# Reading an antibody interface with a Pseudomonas CobW domain

The target is a CobW C-terminal domain-containing protein from Pseudomonas, and the sequence used here may cover just one domain. Its binding site spans a helical stretch, neighboring strands, and a loop rich in hydrophobic and aromatic residues.

Target sequence: MSKAPSVDRISSLVLRTEQALDLDRLSEFMNELLEDHGKQLLRYKGVLSVIDEPRRMVFQGVLKLYGFDWDSEWAEGEVRESVMVFIADDLPEEKIRQGFERMLAG

The binder is an antibody Fv, whose heavy (VH) and light (VL) variable domains each carry three binding loops, or CDRs. Numbering runs sequentially along each chain.

Starting design: VH: QVQLVQSGAEVKKPGSSVKVSCKASGYTNAVYEIHWVRQAPGQGLEWMGIIDTYYGNTYYNQRFKGRVTITADESTSTAYMELSSLRSEDTAVYYCARQSIFNRYIDYWGQGTLVTVSS VL: DIVMTQTPLSLSVTPGQPASISCRSSQSLAFSKSFTLLHWYLQKPGQSPQLLIYKVSNRASGVPDRFSGSGSGTDFTLKISRVEAEDVGVYYCMQYLQMPPTFGQGTKLEIK

Here is the predicted structure of the unmutated complex.
Amino acid sequence: MSKAPSVDRISSLVLRTEQALDLDRLSEFMNELLEDHGKQLLRYKGVLSVIDEPRRMVFQGVLKLYGFDWDSEWAEGEVRESVMVFIADDLPEEKIRQGFERMLAG
Amino acid sequence: QVQLVQSGAEVKKPGSSVKVSCKASGYTNAVYEIHWVRQAPGQGLEWMGIIDTYYGNTYYNQRFKGRVTITADESTSTAYMELSSLRSEDTAVYYCARQSIFNRYIDYWGQGTLVTVSS
Amino acid sequence: DIVMTQTPLSLSVTPGQPASISCRSSQSLAFSKSFTLLHWYLQKPGQSPQLLIYKVSNRASGVPDRFSGSGSGTDFTLKISRVEAEDVGVYYCMQYLQMPPTFGQGTKLEIK
Repeated sequence: MSKAPSVDRISSLVLRTEQALDLDRLSEFMNELLEDHGKQLLRYKGVLSVIDEPRRMVFQGVLKLYGFDWDSEWAEGEVRESVMVFIADDLPEEKIRQGFERMLAG
Repeated sequence: QVQLVQSGAEVKKPGSSVKVSCKASGYTNAVYEIHWVRQAPGQGLEWMGIIDTYYGNTYYNQRFKGRVTITADESTSTAYMELSSLRSEDTAVYYCARQSIFNRYIDYWGQGTLVTVSS
Repeated sequence: DIVMTQTPLSLSVTPGQPASISCRSSQSLAFSKSFTLLHWYLQKPGQSPQLLIYKVSNRASGVPDRFSGSGSGTDFTLKISRVEAEDVGVYYCMQYLQMPPTFGQGTKLEIK
């Protein structure tokens, strides 16, 4: 039914960028990650800056059926940094970082 | 190649229940969402509900007033839709369909399961 | 629930001629300025529905370029530049901005 990971192999991966994200490329990146490694993820969450959007996008892999939703607006002068956190069993970090870089380079 | 294979056609009496299965193949490590959509003879598509195979969360169309229960068994990669208190107007083809979690559109559809409700 | 209204409900077309199907929603389907959650499905005779166009104008894999989608806000259009025999079936628009997702009534396309 649910995944039962070993505590010895649980790790976290943090991805950050100040580059505003394209929603189509972000969706492609996340869908590939979930297709390839979805059953290895214990939880994931993020706060994201999106191109041409004054609102934060939030996503959580624990509480949301649809992946992501809108939250409060970025404040005037606030540095808009996207942060994504993945907690997983035996995650291929280098491959995921390469995918993230491809998503940014678009 | 992604495939969704549904259980076979059923004939049911009013007041009974039906449980349709939907087995996903080609998914080894993926998580996704499964929708259920029905189509009465000669009619359009009616959305029934969804399950998130990652968290097991469900959402049901209120039109069914609690008659629908959607479940999933990750060990067999199979989702189920159970419709209770069947009526003749529940005669329809029932489809399961897959969504990648971040797509917000349905990607692939099963072959459909005809459920006939008659006395 | 968001109501999706298609016109026409039935369409008969001579092969090689264009076809156009309209879909109107009861409220805007914009998720963001550039991200609108309106999709098109085709159900060929005797088959399951299949994804044709997603997010207004993006063709699904394998869909010929004679199919195009356009629109914004509440008004959307599916166009077939040159109808072929294999295009017969029922076309549905679908919104997925809000739960529950909802479909239009369908537009049956036939060859004259």

All structures here are generated by a model, and all binding effects are predicted from them rather than measured. Each candidate is compared with the baseline, the best design so far, and its substitutions carry forward only if it ranks higher.

## VH N57E + VL Y96S + VL P101H

VH N57E + VL Y96S + VL P101H is predicted to render the binder less potent. In CDR-H2, Glu57 settles against target Lys64 and Leu65, where asparagine makes only glancing contact with the loop. In CDR-L3, His101 gains a hydrogen bond to target Tyr66, but Ser96 gives up tyrosine's packing there.

CDR-H1 also loses backbone hydrogen bonds to target Leu34, Glu35 and Lys39, which may outweigh the local gains. The starting design remains the baseline.

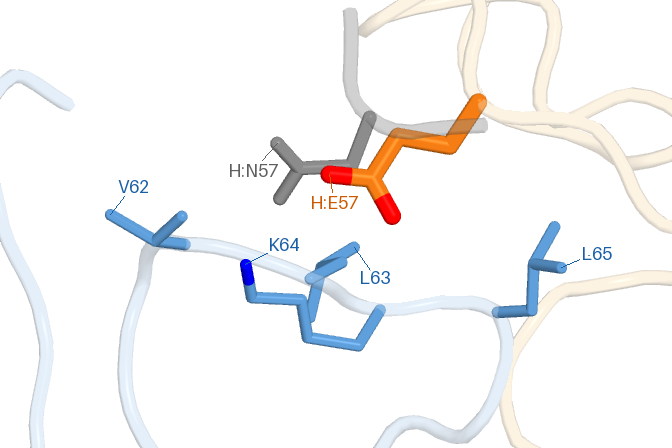
VH N57E near target Val62, Leu63, Lys64 and Leu65, with the old side chain gray, the new one orange and target residues blue. In every panel, a dashed line is a polar contact in that particular model; the text counts only contacts that most of the models share.

## VL F31L + S32G

For VL F31L + S32G, the computed verdict is a large loss. In the baseline, CDR-L1 Phe31 nestles among target Leu23, Met57, Phe68 and Trp70, while its neighbor Ser32 only grazes the surface.

The candidate cannot be placed reliably, so its contacts are unknown. Leucine may fill this patch less well than a ring, or glycine may loosen the loop. Neither is kept.

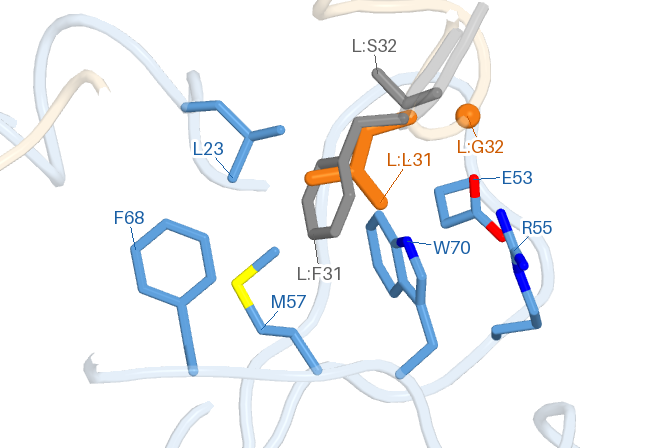
VL F31L + S32G overlaid on the baseline pose, near target Leu23, Met57, Phe68 and Trp70.

## VH R104P

Taken on its own, VH R104P appears to strongly disfavor predicted binding. Arg104, in CDR-H3, only brushes target Tyr66 and Phe68, and the proline candidate has no dependable bound structure. Such faint contacts do not explain the loss. Proline restricts the backbone, which may matter in this sequence context. The baseline stands.

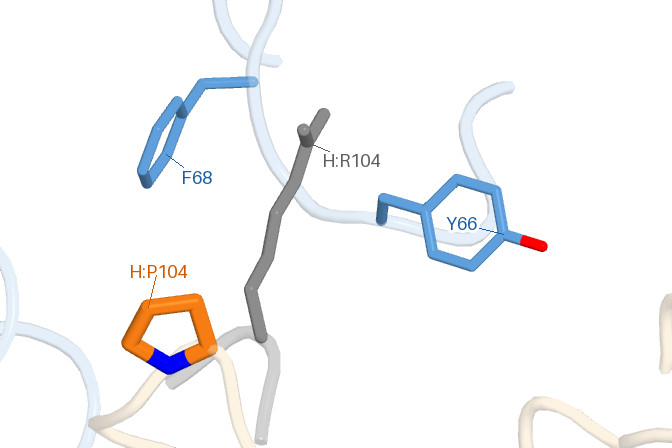
VH R104P overlaid on the baseline pose, beside target Tyr66 and Phe68.

## VH E33S + N57E + S100A

VH E33S + N57E + S100A renders the binder more potent in the prediction. Glu57 turns marginal contact into packing against target Leu63 and Leu65. The other side chains shrink: CDR-H1 Ser33 largely withdraws from target Leu65, and CDR-H3 Ala100 from target Asn31.

Removing VH Glu33 may avoid burying a charge beside leucine, but no substitution is isolated here, and N57E also appears in an earlier loss. All three enter the baseline.

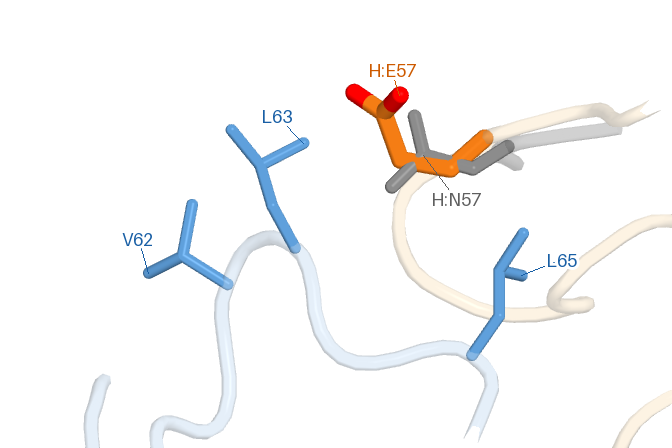
VH N57E beside target Val62, Leu63 and Leu65.

## VH Y27W + T58D

The modelled verdict on VH Y27W + T58D is neutral. In CDR-H1, Trp27 skims target Lys39 where tyrosine skims Glu35. In CDR-H2, Asp58 loses threonine's faint contact with target Leu65. Both positions seem peripheral in these structures, and the baseline is unchanged.

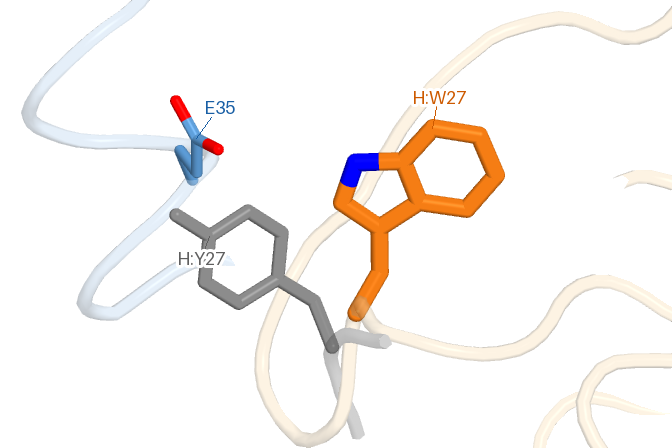
VH Y27W near target Glu35.

## VH V31N

By itself, VH V31N appears to disfavor binding in the model. CDR-H1 Val31 rests against target Gly38 and Lys39 and shares a backbone hydrogen bond with Leu34. Asparagine packs against Leu34 without that bond, and VH Asn29 loses its backbone bonds to target Gly38 and Lys39.

VH Thr28 gains contacts with target Glu35, but the polar replacement seems to unsettle the loop's backbone fit. Valine stays.

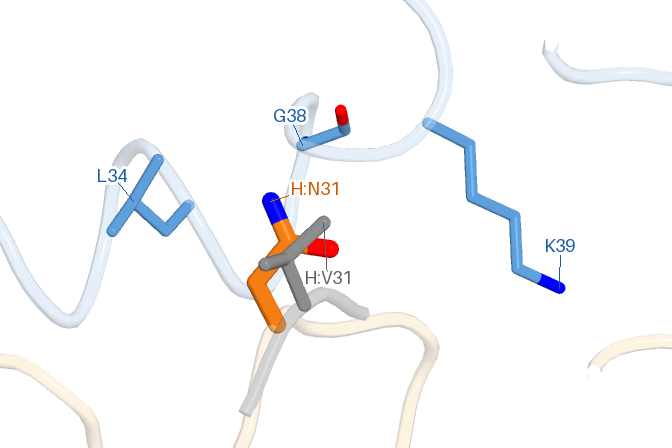
VH V31N beside target Leu34, Gly38 and Lys39.

## VH F102W + VH N103Y + VL F31P

VH F102W + VH N103Y + VL F31P is expected to render the binder far less potent. CDR-H3 Phe102 occupies a pocket that includes target Met30, Leu34, Tyr44, Phe59 and Phe68. The bulkier tryptophan sits differently, reaching Leu26, Leu48 and Met57 while leaving Leu34 and Tyr44. Both VH positions lose their hydrogen bonds to target Asn31, with VH Tyr103 instead leaning on target Ser27.

VL Pro31 still meets target Trp70 and gains a backbone bond to Arg55, but sheds most of phenylalanine's packing. Any of these changes could contribute, and none is kept.

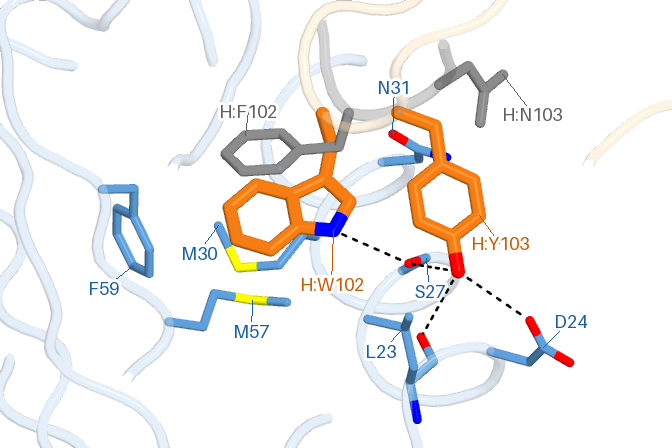
VH F102W + N103Y near target Ser27, Met30, Asn31, Met57 and Phe59.

## VH R98H + F102I

For VH R98H + F102I, the predicted verdict is a large loss. In the baseline, CDR-H3 Arg98 forms a salt bridge with target Glu35, and VH Phe102 fills the pocket.

No trustworthy structure emerges for the candidate. Shorter, mostly uncharged histidine would probably lose the salt bridge, and branched isoleucine may substitute poorly for a flat ring. The baseline holds.

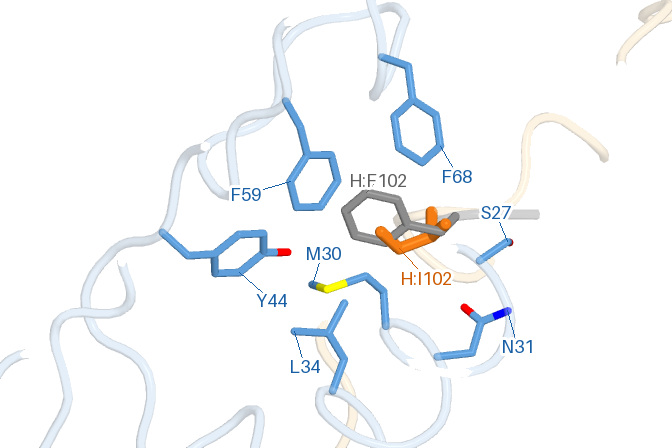
VH F102I with target Met30, Leu34, Tyr44, Phe59 and Phe68.

## VL K33R

Taken alone, VL K33R appears binding-neutral in the prediction. Either side chain at this CDR-L1 position only just reaches target Asp52, although VL Met99 gains packing against target Leu65. Preserving the charge at the interface's edge plausibly changes little. Lysine stays.

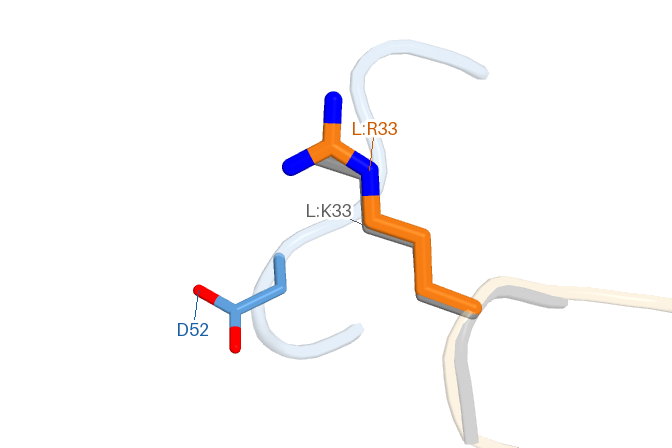
VL K33R near target Asp52.

## VH R104P with Ser33, Glu57 and Ala100 present

VH R104P is now predicted to render the binder more potent. Proline keeps arginine's packing against target Tyr66 but loses its hydrogen bond to the Phe68 backbone. VL Met99 also leaves target Tyr66. Meanwhile, CDR-H2 Tyr54 gains packing against target Leu41 and hydrogen bonds to the Leu42 and Arg43 backbones.

A stiffer CDR-H3 may help seat this version of the antibody. The same substitution is a large predicted loss in the starting design, so its effect depends on one or more of VH E33S, N57E and S100A. Pro104 joins the baseline.

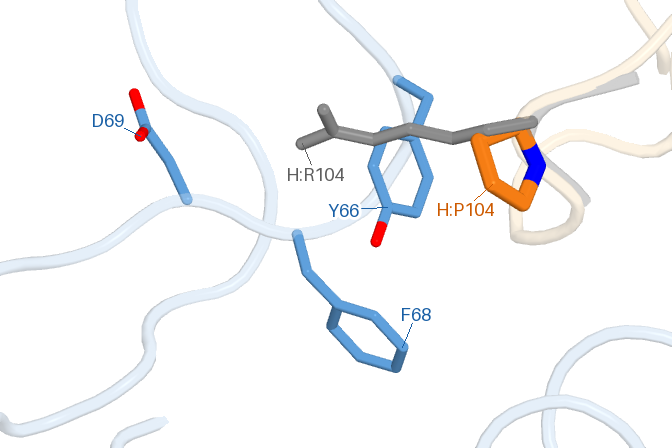
VH R104P beside target Tyr66, Phe68 and Asp69.

## VH V31L

The computed verdict on VH V31L is a large loss. Leucine retains valine's backbone bond to target Leu34 and its packing against Leu34 and Gly38, but drops Lys39. VH Tyr54 loses its bonds to target Leu42 and Arg43 and its contact with Tyr44, although VH Tyr55 picks up a bond to target Leu42.

Together with V31N, this suggests that valine's compact shape matters as well as its nonpolar character. Valine is retained.

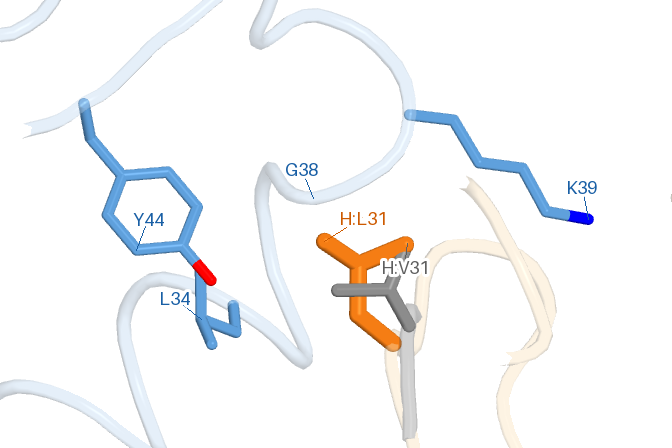
VH V31L near target Leu34, Gly38, Lys39 and Tyr44.

## VH I101W + F102M

As a pair, VH I101W + F102M appears to strongly disfavor modelled binding. CDR-H3 Trp101 extends beyond target Leu34 to Tyr44 and Gly61, but loses isoleucine's backbone bond to Gly67. VH Met102 stays in the pocket without phenylalanine's contacts to target Tyr44 and Phe59.

CDR-H1 trades backbone bonds to target Glu35, Gly38 and Lys39 for other contacts around Glu35. Crowding and a poorly filled pocket are both plausible causes. The baseline stands.

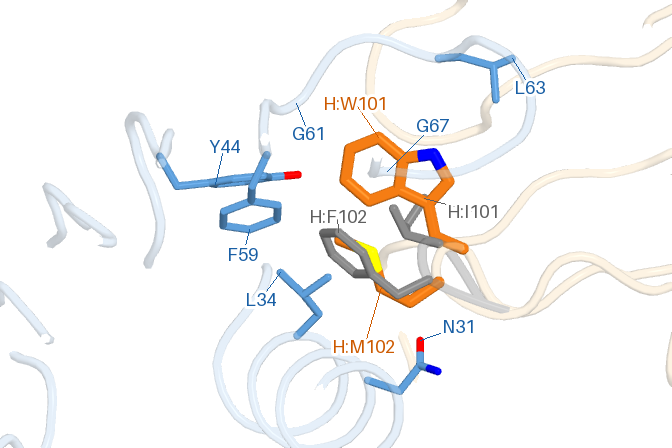
VH I101W + F102M with target Leu34, Tyr44, Phe59, Gly61 and Gly67.

## VH Y54F + F102Q

VH Y54F + F102Q renders the binder far less potent by prediction. Its placement is too uncertain to read contacts from. Phenylalanine lacks the hydroxyl that VH Tyr54 presumably uses to bond to the target Leu42 and Arg43 backbones, and glutamine would bring a polar amide into the largely hydrophobic pocket of VH Phe102. Either could be costly, and neither carries forward.

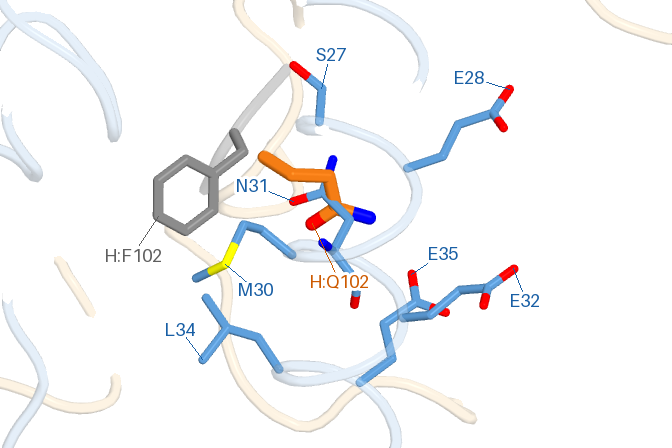
VH F102Q overlaid on the baseline pose, near target Ser27, Met30, Asn31 and Leu34.

## VH T28E + VL F35N

For VH T28E + VL F35N, the modelled verdict is neutral. CDR-H1 Glu28 makes a backbone hydrogen bond to target Lys39, which threonine only grazes. CDR-L1 Asn35 gives up most of phenylalanine's contact with target Leu23 and Asp24.

Elsewhere, VH Glu57 gains packing against target Leu63, while VH Phe102 loses it against target Ser27. These changes may cancel, and the baseline remains.

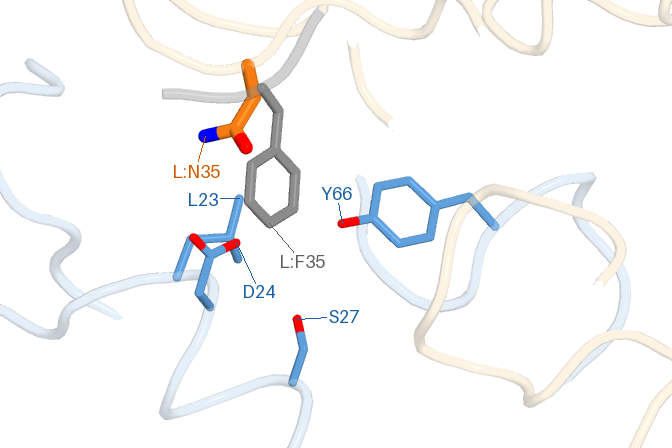
VL F35N near target Leu23, Asp24, Ser27 and Tyr66.

## VL F35Y + L37V

Taken together, VL F35Y + L37V appears to disfavor predicted binding. Tyr35 keeps phenylalanine's packing and adds contact with target Tyr66 and a hydrogen bond to Asp24. CDR-L1 position 37 scarcely reaches target Tyr66 with either side chain.

However, VH Ile101 and VL Tyr96 lose their bonds to the backbones of target Gly67 and Leu65, respectively. The local gains may come at the expense of the wider fit, and the pair is dropped.

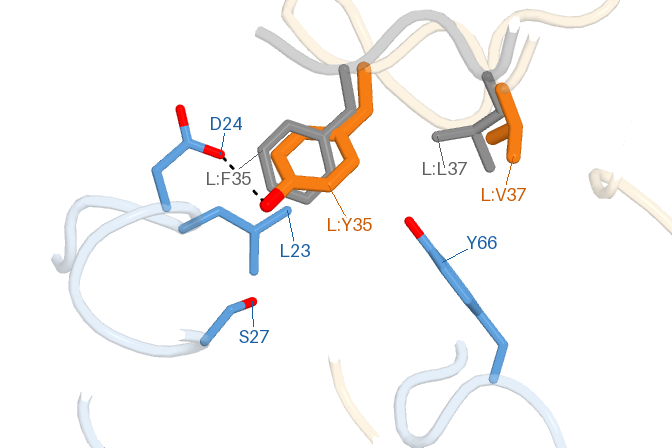
VL F35Y + L37V near target Leu23, Asp24, Ser27 and Tyr66.

## VL K33R with VH Pro104 present

VL K33R is predicted to render this baseline neither more nor less potent. Arginine brushes target Glu53 and Pro54 as well as Asp52, but remains peripheral. Bonds from VH Tyr54 to target Leu42 and from VL Tyr96 to target Leu65 disappear without an evident penalty, a reason for caution in blaming any single lost bond. Lysine again stays.

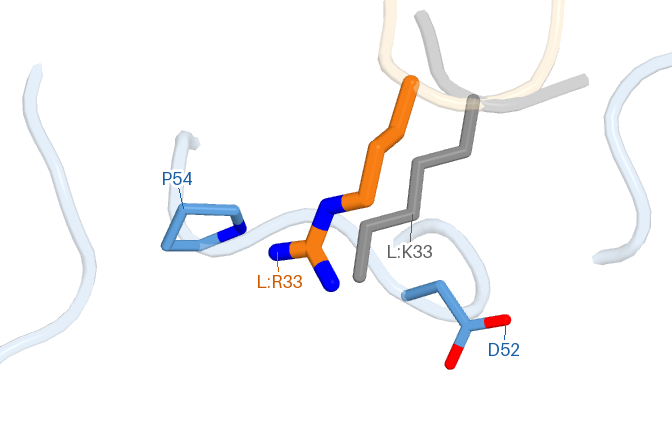
VL K33R near target Asp52 and Pro54.

## VH Y55N + VL Y96S

The computed verdict on VH Y55N + VL Y96S is a gain. CDR-H2 Tyr55 only skims target Tyr44 and Lys64, whereas asparagine hydrogen-bonds to the Gly61 backbone. VL Ser96 gives up tyrosine's bond and most of its contact with target Leu65.

VH Ile50 and Asp52 now pack against target Leu63, and VH Tyr54 against target Gly61. The smaller side chains may let the target loop settle closer to CDR-H2. Neither substitution is tested alone, and Y96S also occurs in an earlier loss, so credit belongs to the pair. Both are kept.

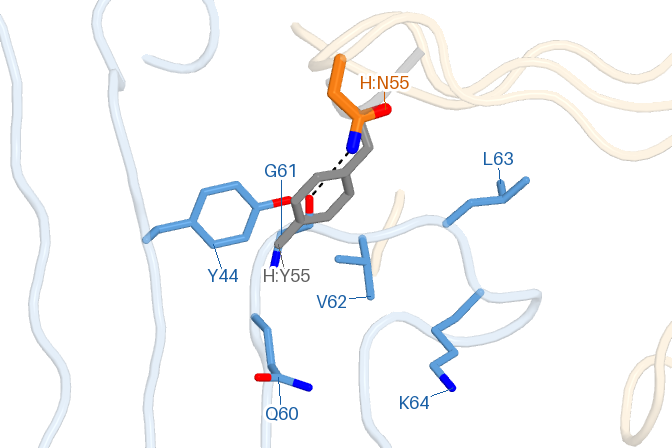
VH Y55N near target Tyr44, Gly61, Leu63 and Lys64.

## The resulting design

The best design carries VH E33S + Y55N + N57E + S100A + R104P and VL Y96S. It ranks far above the start in predicted binding, and its interface is modelled with confidence.

Final design: VH: QVQLVQSGAEVKKPGSSVKVSCKASGYTNAVYSIHWVRQAPGQGLEWMGIIDTYNGETYYNQRFKGRVTITADESTSTAYMELSSLRSEDTAVYYCARQAIFNPYIDYWGQGTLVTVSS VL: DIVMTQTPLSLSVTPGQPASISCRSSQSLAFSKSFTLLHWYLQKPGQSPQLLIYKVSNRASGVPDRFSGSGSGTDFTLKISRVEAEDVGVYYCMQSLQMPPTFGQGTKLEIK

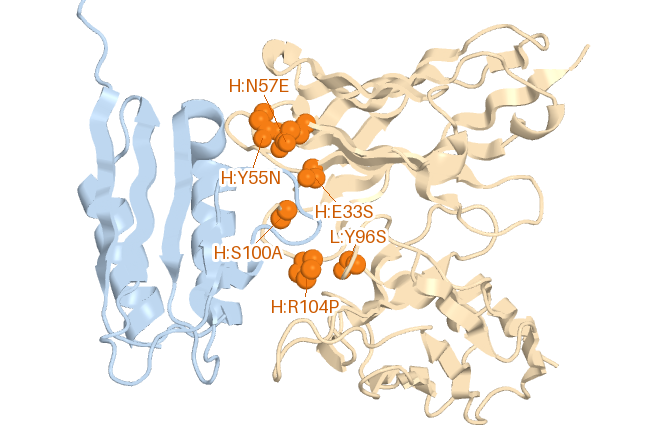
The whole final complex, with the target pale blue, the binder pale orange and side chains that differ from the start as orange spheres.

## What this target wants from a binder

The predictions favor a hydrophobic center, with VH Phe102 in the pocket around target Met30, Leu34, Tyr44, Phe59 and Phe68, and VH Ile101 alongside. VL Phe31 covers the adjoining patch at target Phe68 and Trp70. Every candidate replacing either phenylalanine ranks far lower, although each carries other substitutions too. Around this center, VH Asn103 and Tyr54 supply hydrogen bonds to target Asn31 and the backbone near Leu42.

They also favor a close backbone fit between CDR-H1 and the target helix, with compact, nonpolar valine at VH position 31. Against the target loop from Gly61 to Leu65, the preferred combination has VH Asn55 and Glu57, with small serines at VH 33 and VL 96. VH Pro104 is favored only with the accompanying VH substitutions.

Peripheral positions such as VL 33 tolerate change but offer no predicted gain. The predictions argue against leucine or asparagine at VH 31, against reshaping the hydrophobic tip of CDR-H3, and against adding local contacts at the cost of backbone fit elsewhere.